# Reading a minibinder interface on the alpha-fimbriae usher protein

The binder covers a surface of the alpha-fimbriae usher protein built mostly of β-strands and their connecting loops, with a mix of nonpolar, polar and charged side chains. The binder itself has 75 residues and three helices.

Target sequence: MGASGTDDLLGAVLVDVKGFSEQDEESQDLQLEARVAGSRTLQLGQSDSVLFPYPGFQSGFVEVNDSSQGNQQGTTNIINGAGNRELMLLPGKLRYREVSASFNYNYIGRLLLPAAVKKFPIVGLNSAMLLVAEDGGFTLEINGSEKELYLLSGQQFLKCPLSVEKKRASIRYSGDVTCSVVTYSQLPELKQPKLRGNVQTAQREVAP

Starting binder sequence: SIRFDPEEREQIRLLVRYMTKRFLGLVLSEDDLNEISDFFVSYMEKNNIPIPDISNEKALKKFYHEVMFAFFESQ

Co-folded model of the target and the binder:
């Protein structure tokens, strides 16, 4: 049923996913689910667009959520546009629904920080979540496009490589990670959308 | 000389699920949860570690990191 159908069949909803990651092969495994009432569920990755044809003058809904089968490579977090939204389409009209989400991977490892710079709190600058124990052990949730972790340790900025020694149970094991001090000007641009992790960071970084 | 009975092993399993969700944001599959929980039980028995008090978040984080590092290093 397309936009060029009969007089009574001419609406659609365009669902457009705005992921906050640059492409790499592993980040493409993370998905959201979208469905229109009465139709099958479709899987949407980062930057996907799907057109749902919809009969005019019928009440219905479009629903977008995290994948119901669970992501096996990491996590997704819908920042805006989640859930069920009722709609009534006029024939010949296209409704637009933007969904923004963070597509994240999960790491565990140990930060090797020089003693002079290891000062708590240690705060992730480009992560959705970073928790660091006193011995440097860390758990990290970070957008799949990020190649490095940037953090603030006390008053010092640091850059830490993101390597994967092993993957098991949807967890990326980094082993020991050596961080280096960087200046403010060496930090990635934080203004957006690549680096903020806006809603994800706020919703996930609940006090320990 | 710590040895966990079946009820204590279930408590450890629930604790592993809680810590993984709390500290990593992940929900483990049942198979992965069972495998990791079995490792936690073995590690804790070998090192004479009692089931930790969940009210001490700082200690719980350190415990989780310690055992998970050992898990990955044993692979």
């Amino acid at each position: 049923m397309g936009a060029s159908g009969t007089d009574d069949l001419l609406g659609a909803v365009l669902v457009d996913v705005k992921g906050f990651s640059e492409q790499d092969e592993e980040s493409q495994d993370l998905q959201l689910e979208a469905r229109v009432a009465g139709s099958r569920t479709l899987q949407l990755g980062q930057s996907d667009s799907v057109l749902f044809p919809y009969p005019g003058f019928q009440s219905g809904f479009v629903e977008v959520n995290d994948s119901s089968q669970g992501n096996q490579q990491g996590t997704t977090n819908i920042i805006n546009g989640a859930g069920n939204r009722e709609l009534m389409l006029l024939p010949g009209k296209l409704r637009y629904r933007e969904v923004s989400a963070s597509f994240n991977y999960n790491y565990i490892g140990r930060l090797l920080l020089p003693a002079a710079v290891k000062k708590f709190p240690i705060v992730g600058l480009n992560s959705a979540m970073l928790l660091v124990a006193e011995d440097g052990g860390f758990t990290l949730e970070i957008n799949g496009s990020e190649k490095e972790l940037y953090l603030l340790s006390g008053q010092q900025f640091l850059k830490c490589p993101l390597s994967v020694e092993k993957k098991r149970a949807s967890i990326r094991y980094s082993g020991d990670v050596t961080c280096s001090v960087v200046t403010y000007s060496q930090l990635p641009e934080l203004k957006q959308p690549k680096l903020r992790g806006n809603v994800q960071t706020a919703q996930r970084e609940v006090a320990p | 000389s710590i040895r966990f009975d079946p009820e204590e092993r279930e408590q450890i399993r629930l604790l592993v699920r809680y810590m993984t969700k709390r500290f990593l944001g992940l929900v483990l599959s049942e198979d992965d949860l069972n495998e990791i929980s079995d490792f936690f039980v073995s590690y804790m028995e070998k090192n004479n570690i009692p089931i930790p008090d969940i009210s001490n978040e700082k200690a719980l984080k350190k415990f989780y990191h310690e055992v998970m590092f050992a898990f990955f290093e044993s692979q």

All structures and binding effects here come from computational prediction, not from experiments. Each mutant is made from, and compared with, the best design so far, called the working design. Changes are always in the binder.

## 1. F23M and K58H

In helix 1, F23 rests against target L131 and makes a backbone hydrogen bond to T139. In helix 3, K58 forms a salt bridge with target E134.

The pair is predicted to be harmless but no better, so the working design stands. M23 keeps the hydrogen bond and packs against T139 instead of L131, while H58 has no steady partner. The salt bridge appears dispensable.

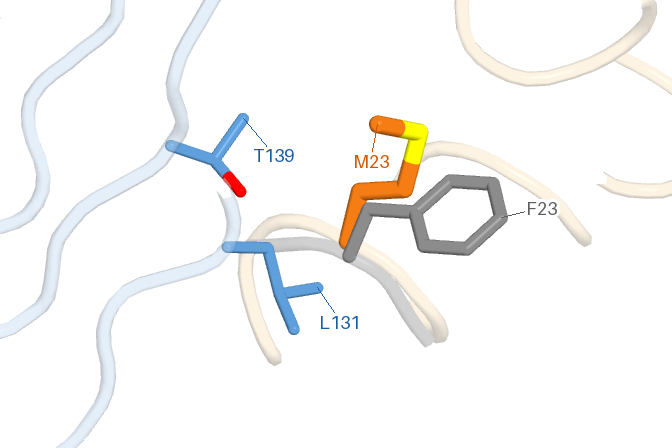
F23M beside target L131 and T139, with the old side chain gray, the new one orange and target residues blue. These views use one predicted model apiece and draw its polar contacts as dashes; the description keeps to bonds found in a majority of the models.

## 2. L24M

L24, in helix 1, lies against target T139 and I171.

Methionine is predicted to improve binding and enters the working design. It keeps both contacts and adds target N106, while binder F69 gains target I108. A longer, flexible side chain probably reaches further across these strands.

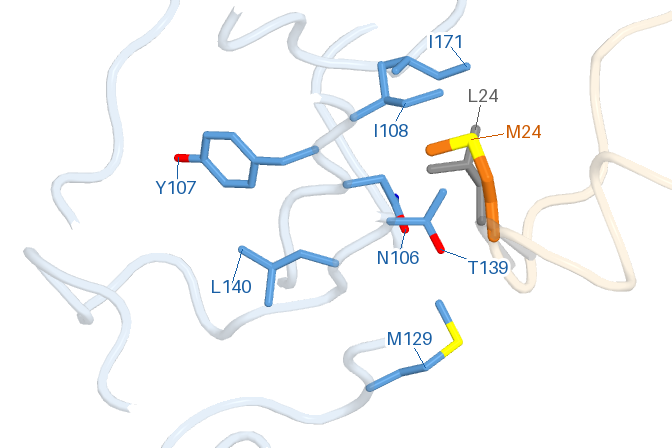
L24M among target N106, T139 and I171.

## 3. D32W

D32, in helix 2, touches A169 in a target loop.

The change is predicted to be harmful and is dropped. Tryptophan contacts target R168 as well as A169, so added contact alone does not make a better design. This loop may prefer a small polar neighbor.

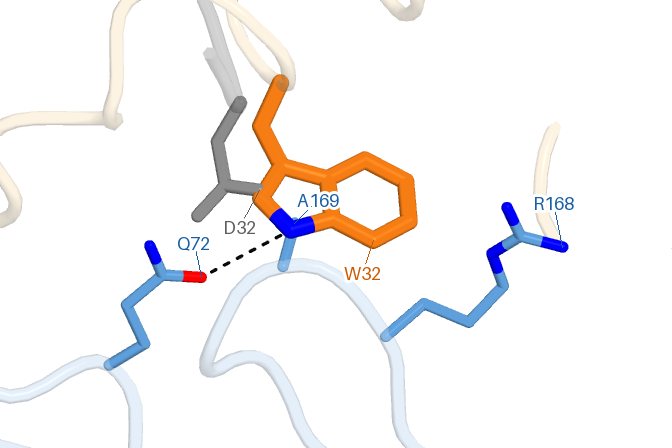
D32W near target R168 and A169.

## 4. H65L and S74Q

In helix 3, H65 meets target I108, G137, F138 and T139, whereas S74 has no steady target contact.

Together the changes are predicted to be helpful, and both are carried forward. L65 packs against I108 and G137, Q74 makes a backbone hydrogen bond to target K166, and binder D32 gains a hydrogen bond to target S170. Leucine may suit the nonpolar I108, but neither change can be credited alone.

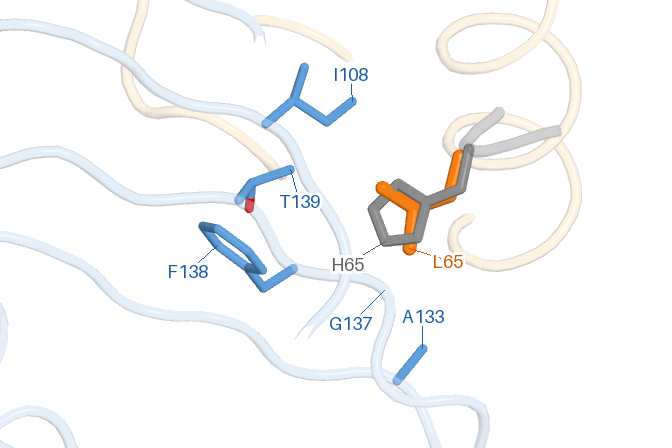
H65L with target I108, G137, F138 and T139.

## 5. F72D

The ring of F72, in helix 3, sits among target I108, R168, I171 and Y173, and its backbone bonds to K166.

Aspartate is predicted to impair binding severely, so F72 stays. D72 retains only the backbone hydrogen bond and the Y173 contact. A short, charged side chain probably leaves this largely nonpolar site unfilled.

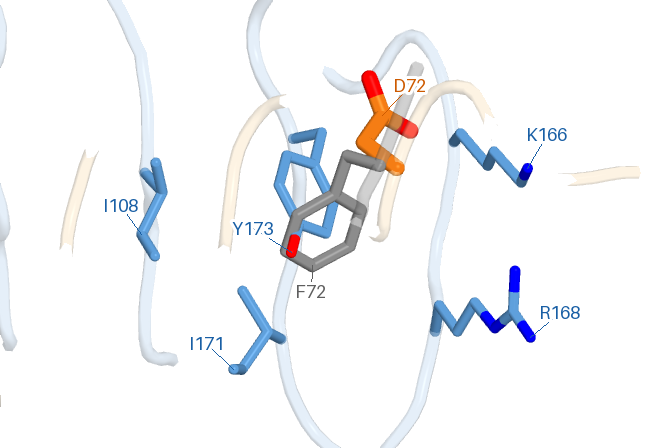
F72D amid target I108, K166, R168, I171 and Y173.

## 6. M24Y and N48D

M24 now touches target T139 and I171 and makes a backbone hydrogen bond to N106. N48, in a binder loop, has no lasting target contact.

This mutant is predicted to be very harmful and is set aside. Y24 touches the same residues but lacks the hydrogen bond, binder F69 loses target Y173, and D48 stays off the target. Tyrosine may be too bulky here, though an effect of N48D cannot be excluded.

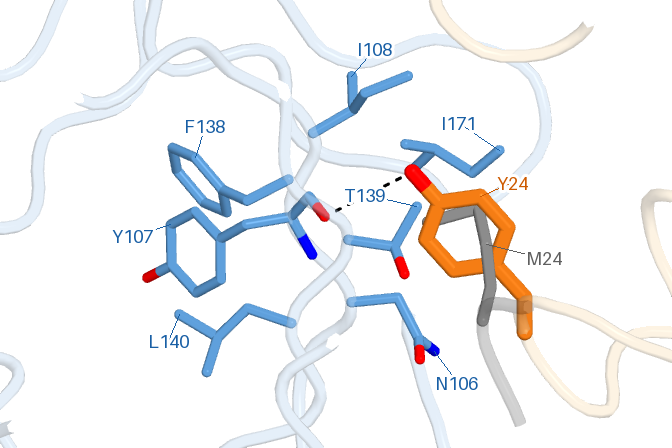
M24Y beside target N106, T139 and I171.

## 7. K58T

K58 pairs its positive charge with target E134.

Threonine is predicted to be harmless, with no gain, and K58 remains. T58 makes no steady target contact. As with histidine here, losing the salt bridge seems to cost little, perhaps because water competes for both charges.

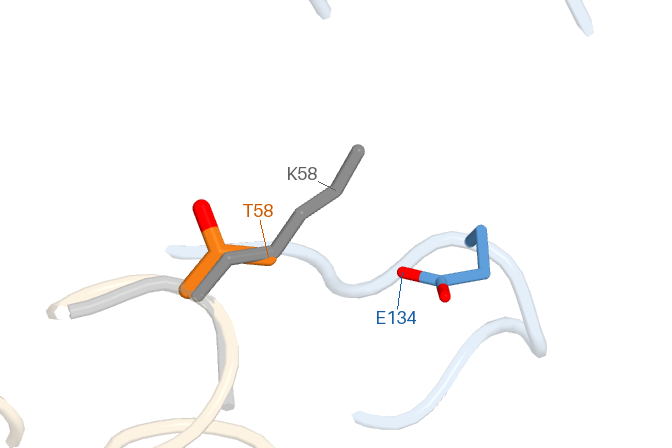
K58T opposite target E134.

## 8. Q75D

Q75, the binder's C-terminal residue, has no steady target partner in the working design.

The predicted effect is neutral, and the change is not kept. D75 only grazes target K166, probably too lightly for the opposite charges to matter.

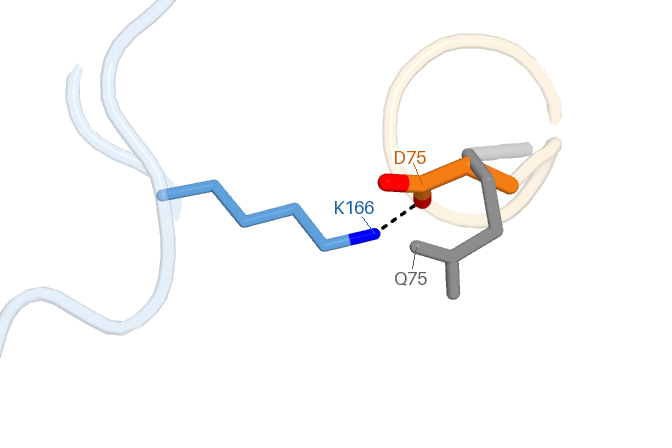
Q75D near target K166.

## 9. L65V

L65 packs against target I108 and G137.

Valine is predicted to impair binding greatly, and leucine is retained. V65 merely brushes target I108 and T139, and binder F71 loses target A169. Shorter than both leucine and histidine, valine probably cannot span the gap, and its β-branching is also less favorable in a helix.

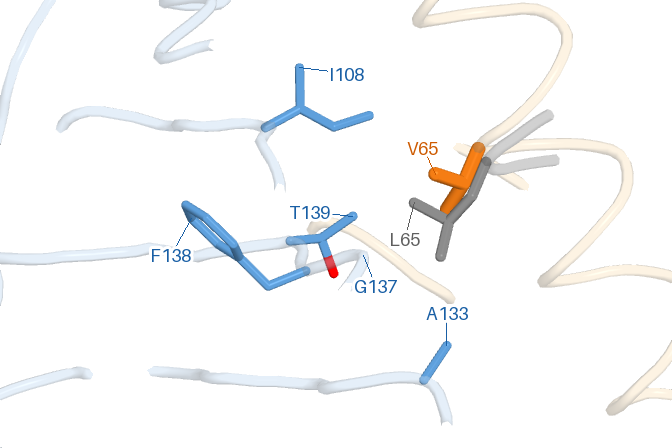
L65V facing target I108, G137 and T139.

## 10. K21R

K21, in helix 1, makes no sustained contact with the target.

The swap is predicted to be harmless and leaves the working design as it is. Arginine keeps the charge and also finds no partner, which likely explains the tie.

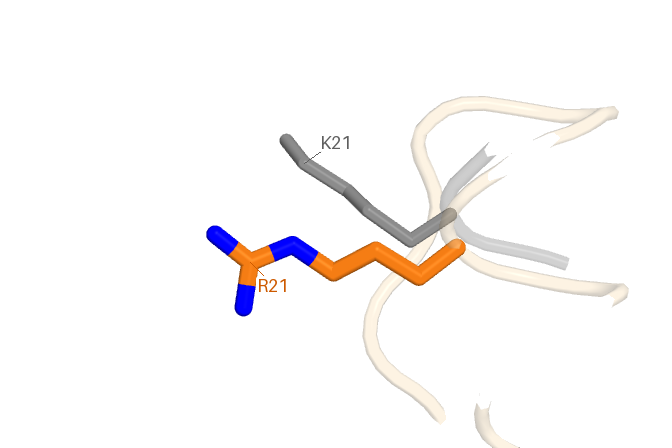
K21R, with no target residue close enough to draw.

## 11. D32F

D32 now both touches target A169 and hydrogen-bonds to S170.

Phenylalanine is predicted to be harmful and is rejected. It meets target R168, A169 and I171, but the hydrogen bond disappears, along with packing by binder I36 and F71. Taken with tryptophan, this suggests that large aromatic rings fit poorly beside this loop.

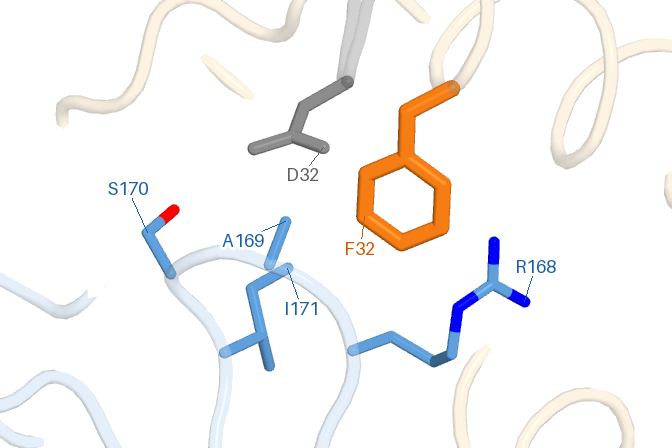
D32F alongside target R168, A169, S170 and I171.

## 12. K61F

K61, in helix 3, only skims target V132 and A133.

The change is predicted to improve binding, and the working design takes it up. F61 packs against target L131, V132, A133 and T139. The ring probably covers this mostly hydrophobic strand surface better than a charged lysine can.

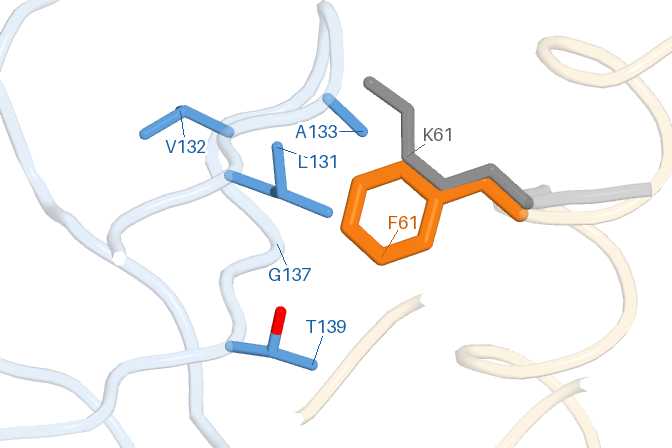
K61F with target L131, V132, A133 and T139.

## 13. Q75D with F61 present

In the current working design, Q75 packs against and hydrogen-bonds to both target K166 and R168.

Aspartate is again predicted to be harmless without helping, so Q75 stays. D75 keeps just a glancing contact with K166. The chain end may be mobile, making its modelled contacts worth little.

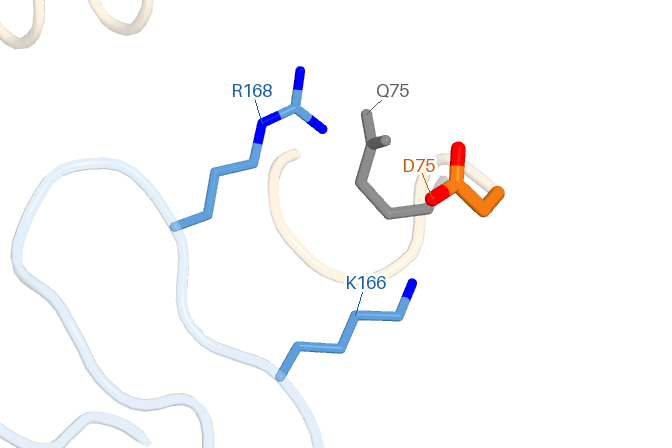
Q75D beside target K166 and R168.

## 14. F71S and E73M

Near the end of helix 3, F71 lies on target R168 and A169, while E73 touches and hydrogen-bonds to target Y173.

Predicted binding is about unchanged, and neither change is adopted. S71 still touches R168 and adds a backbone hydrogen bond to it, M73 rests on Y173, and binder F72 gains packing with target K166 and K167. These gains may offset the losses.

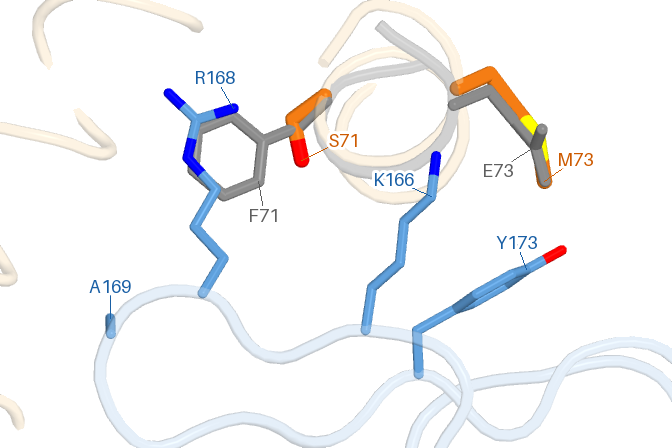
E73M and F71S with target K166, R168, A169 and Y173.

## 15. F69S and F72W

F69, in helix 3, covers target I108, G109, G137 and Y173. Nearby, F72 packs against target I108, R168, I171 and Y173.

The combination is predicted to be strongly harmful, and both phenylalanines stay. S69 has no steady target contact, while W72 trades packing on R168 for K166. Losing the F69 ring plausibly contributes, but tryptophan may also fit poorly.

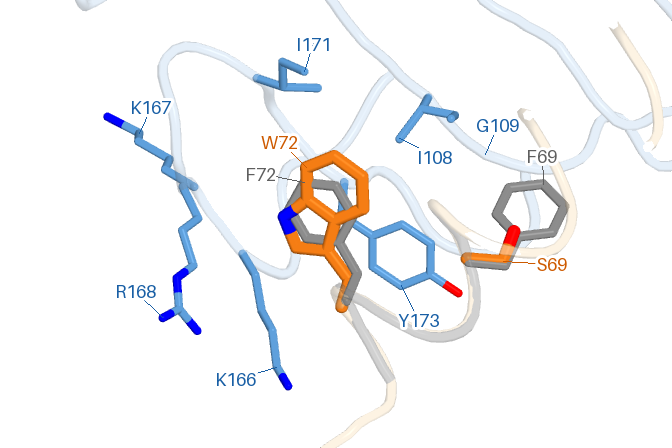
F72W and F69S among target I108, G109, I171 and Y173.

## 16. F23L and F69S

F23 contacts target L131 and, through its backbone, T139. F69 spans target I108, G109, G137 and Y173.

This mutant is predicted to impair binding and is not kept. L23 makes only faint contacts, S69 touches just Y173, and binder F72 loses target I108. Both mutants containing F69S fare worse, suggesting that the ring matters, although neither tests it alone.

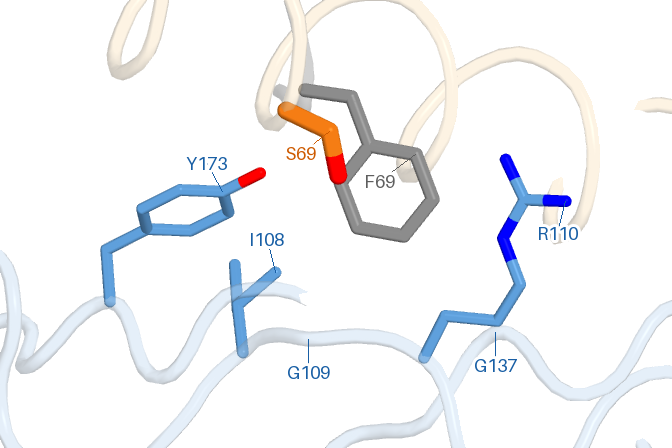
F69S near target I108, G109, G137 and Y173.

## What the target wants from a binder

The best design of the series carries L24M, K61F, H65L and S74Q. It ranks far above the start, and its interface is predicted with confidence.

Best binder sequence: SIRFDPEEREQIRLLVRYMTKRFMGLVLSEDDLNEISDFFVSYMEKNNIPIPDISNEKALFKFYLEVMFAFFEQQ

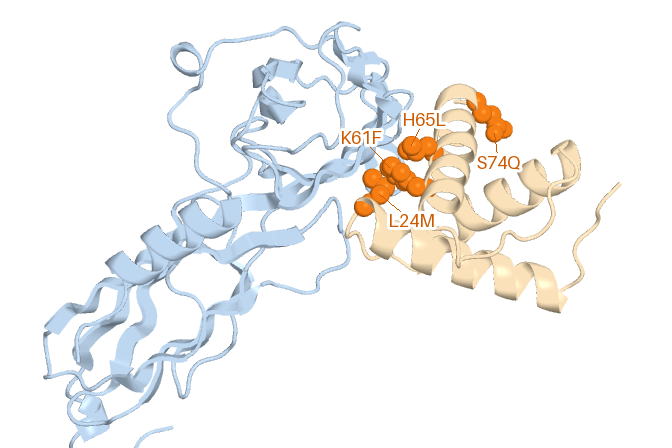
The whole final complex, with the target pale blue, the binder pale orange and side chains that differ from the start as orange spheres.

The predictions favor a hydrophobic face on binder helix 3, laid across the target's strands. They prefer phenylalanine at 61 over target L131 to A133, leucine at 65 reaching target I108, and phenylalanine at 72, and probably 69, against target I108 and Y173. Elsewhere on the binder, they favor flexible methionine at 24 and small, polar aspartate at 32. Binder positions 21, 58 and 75 tolerate the alternatives tried, as do 71 and 73 when changed together.

The predictions argue against a short charged residue at 72, valine at 65 and large aromatics at 32. Less certainly, because the evidence comes from paired changes, they disfavor tyrosine at 24, serine at 69 and tryptophan at 72. Matching each side chain's reach and chemistry to its site appears to matter more than simply adding contacts.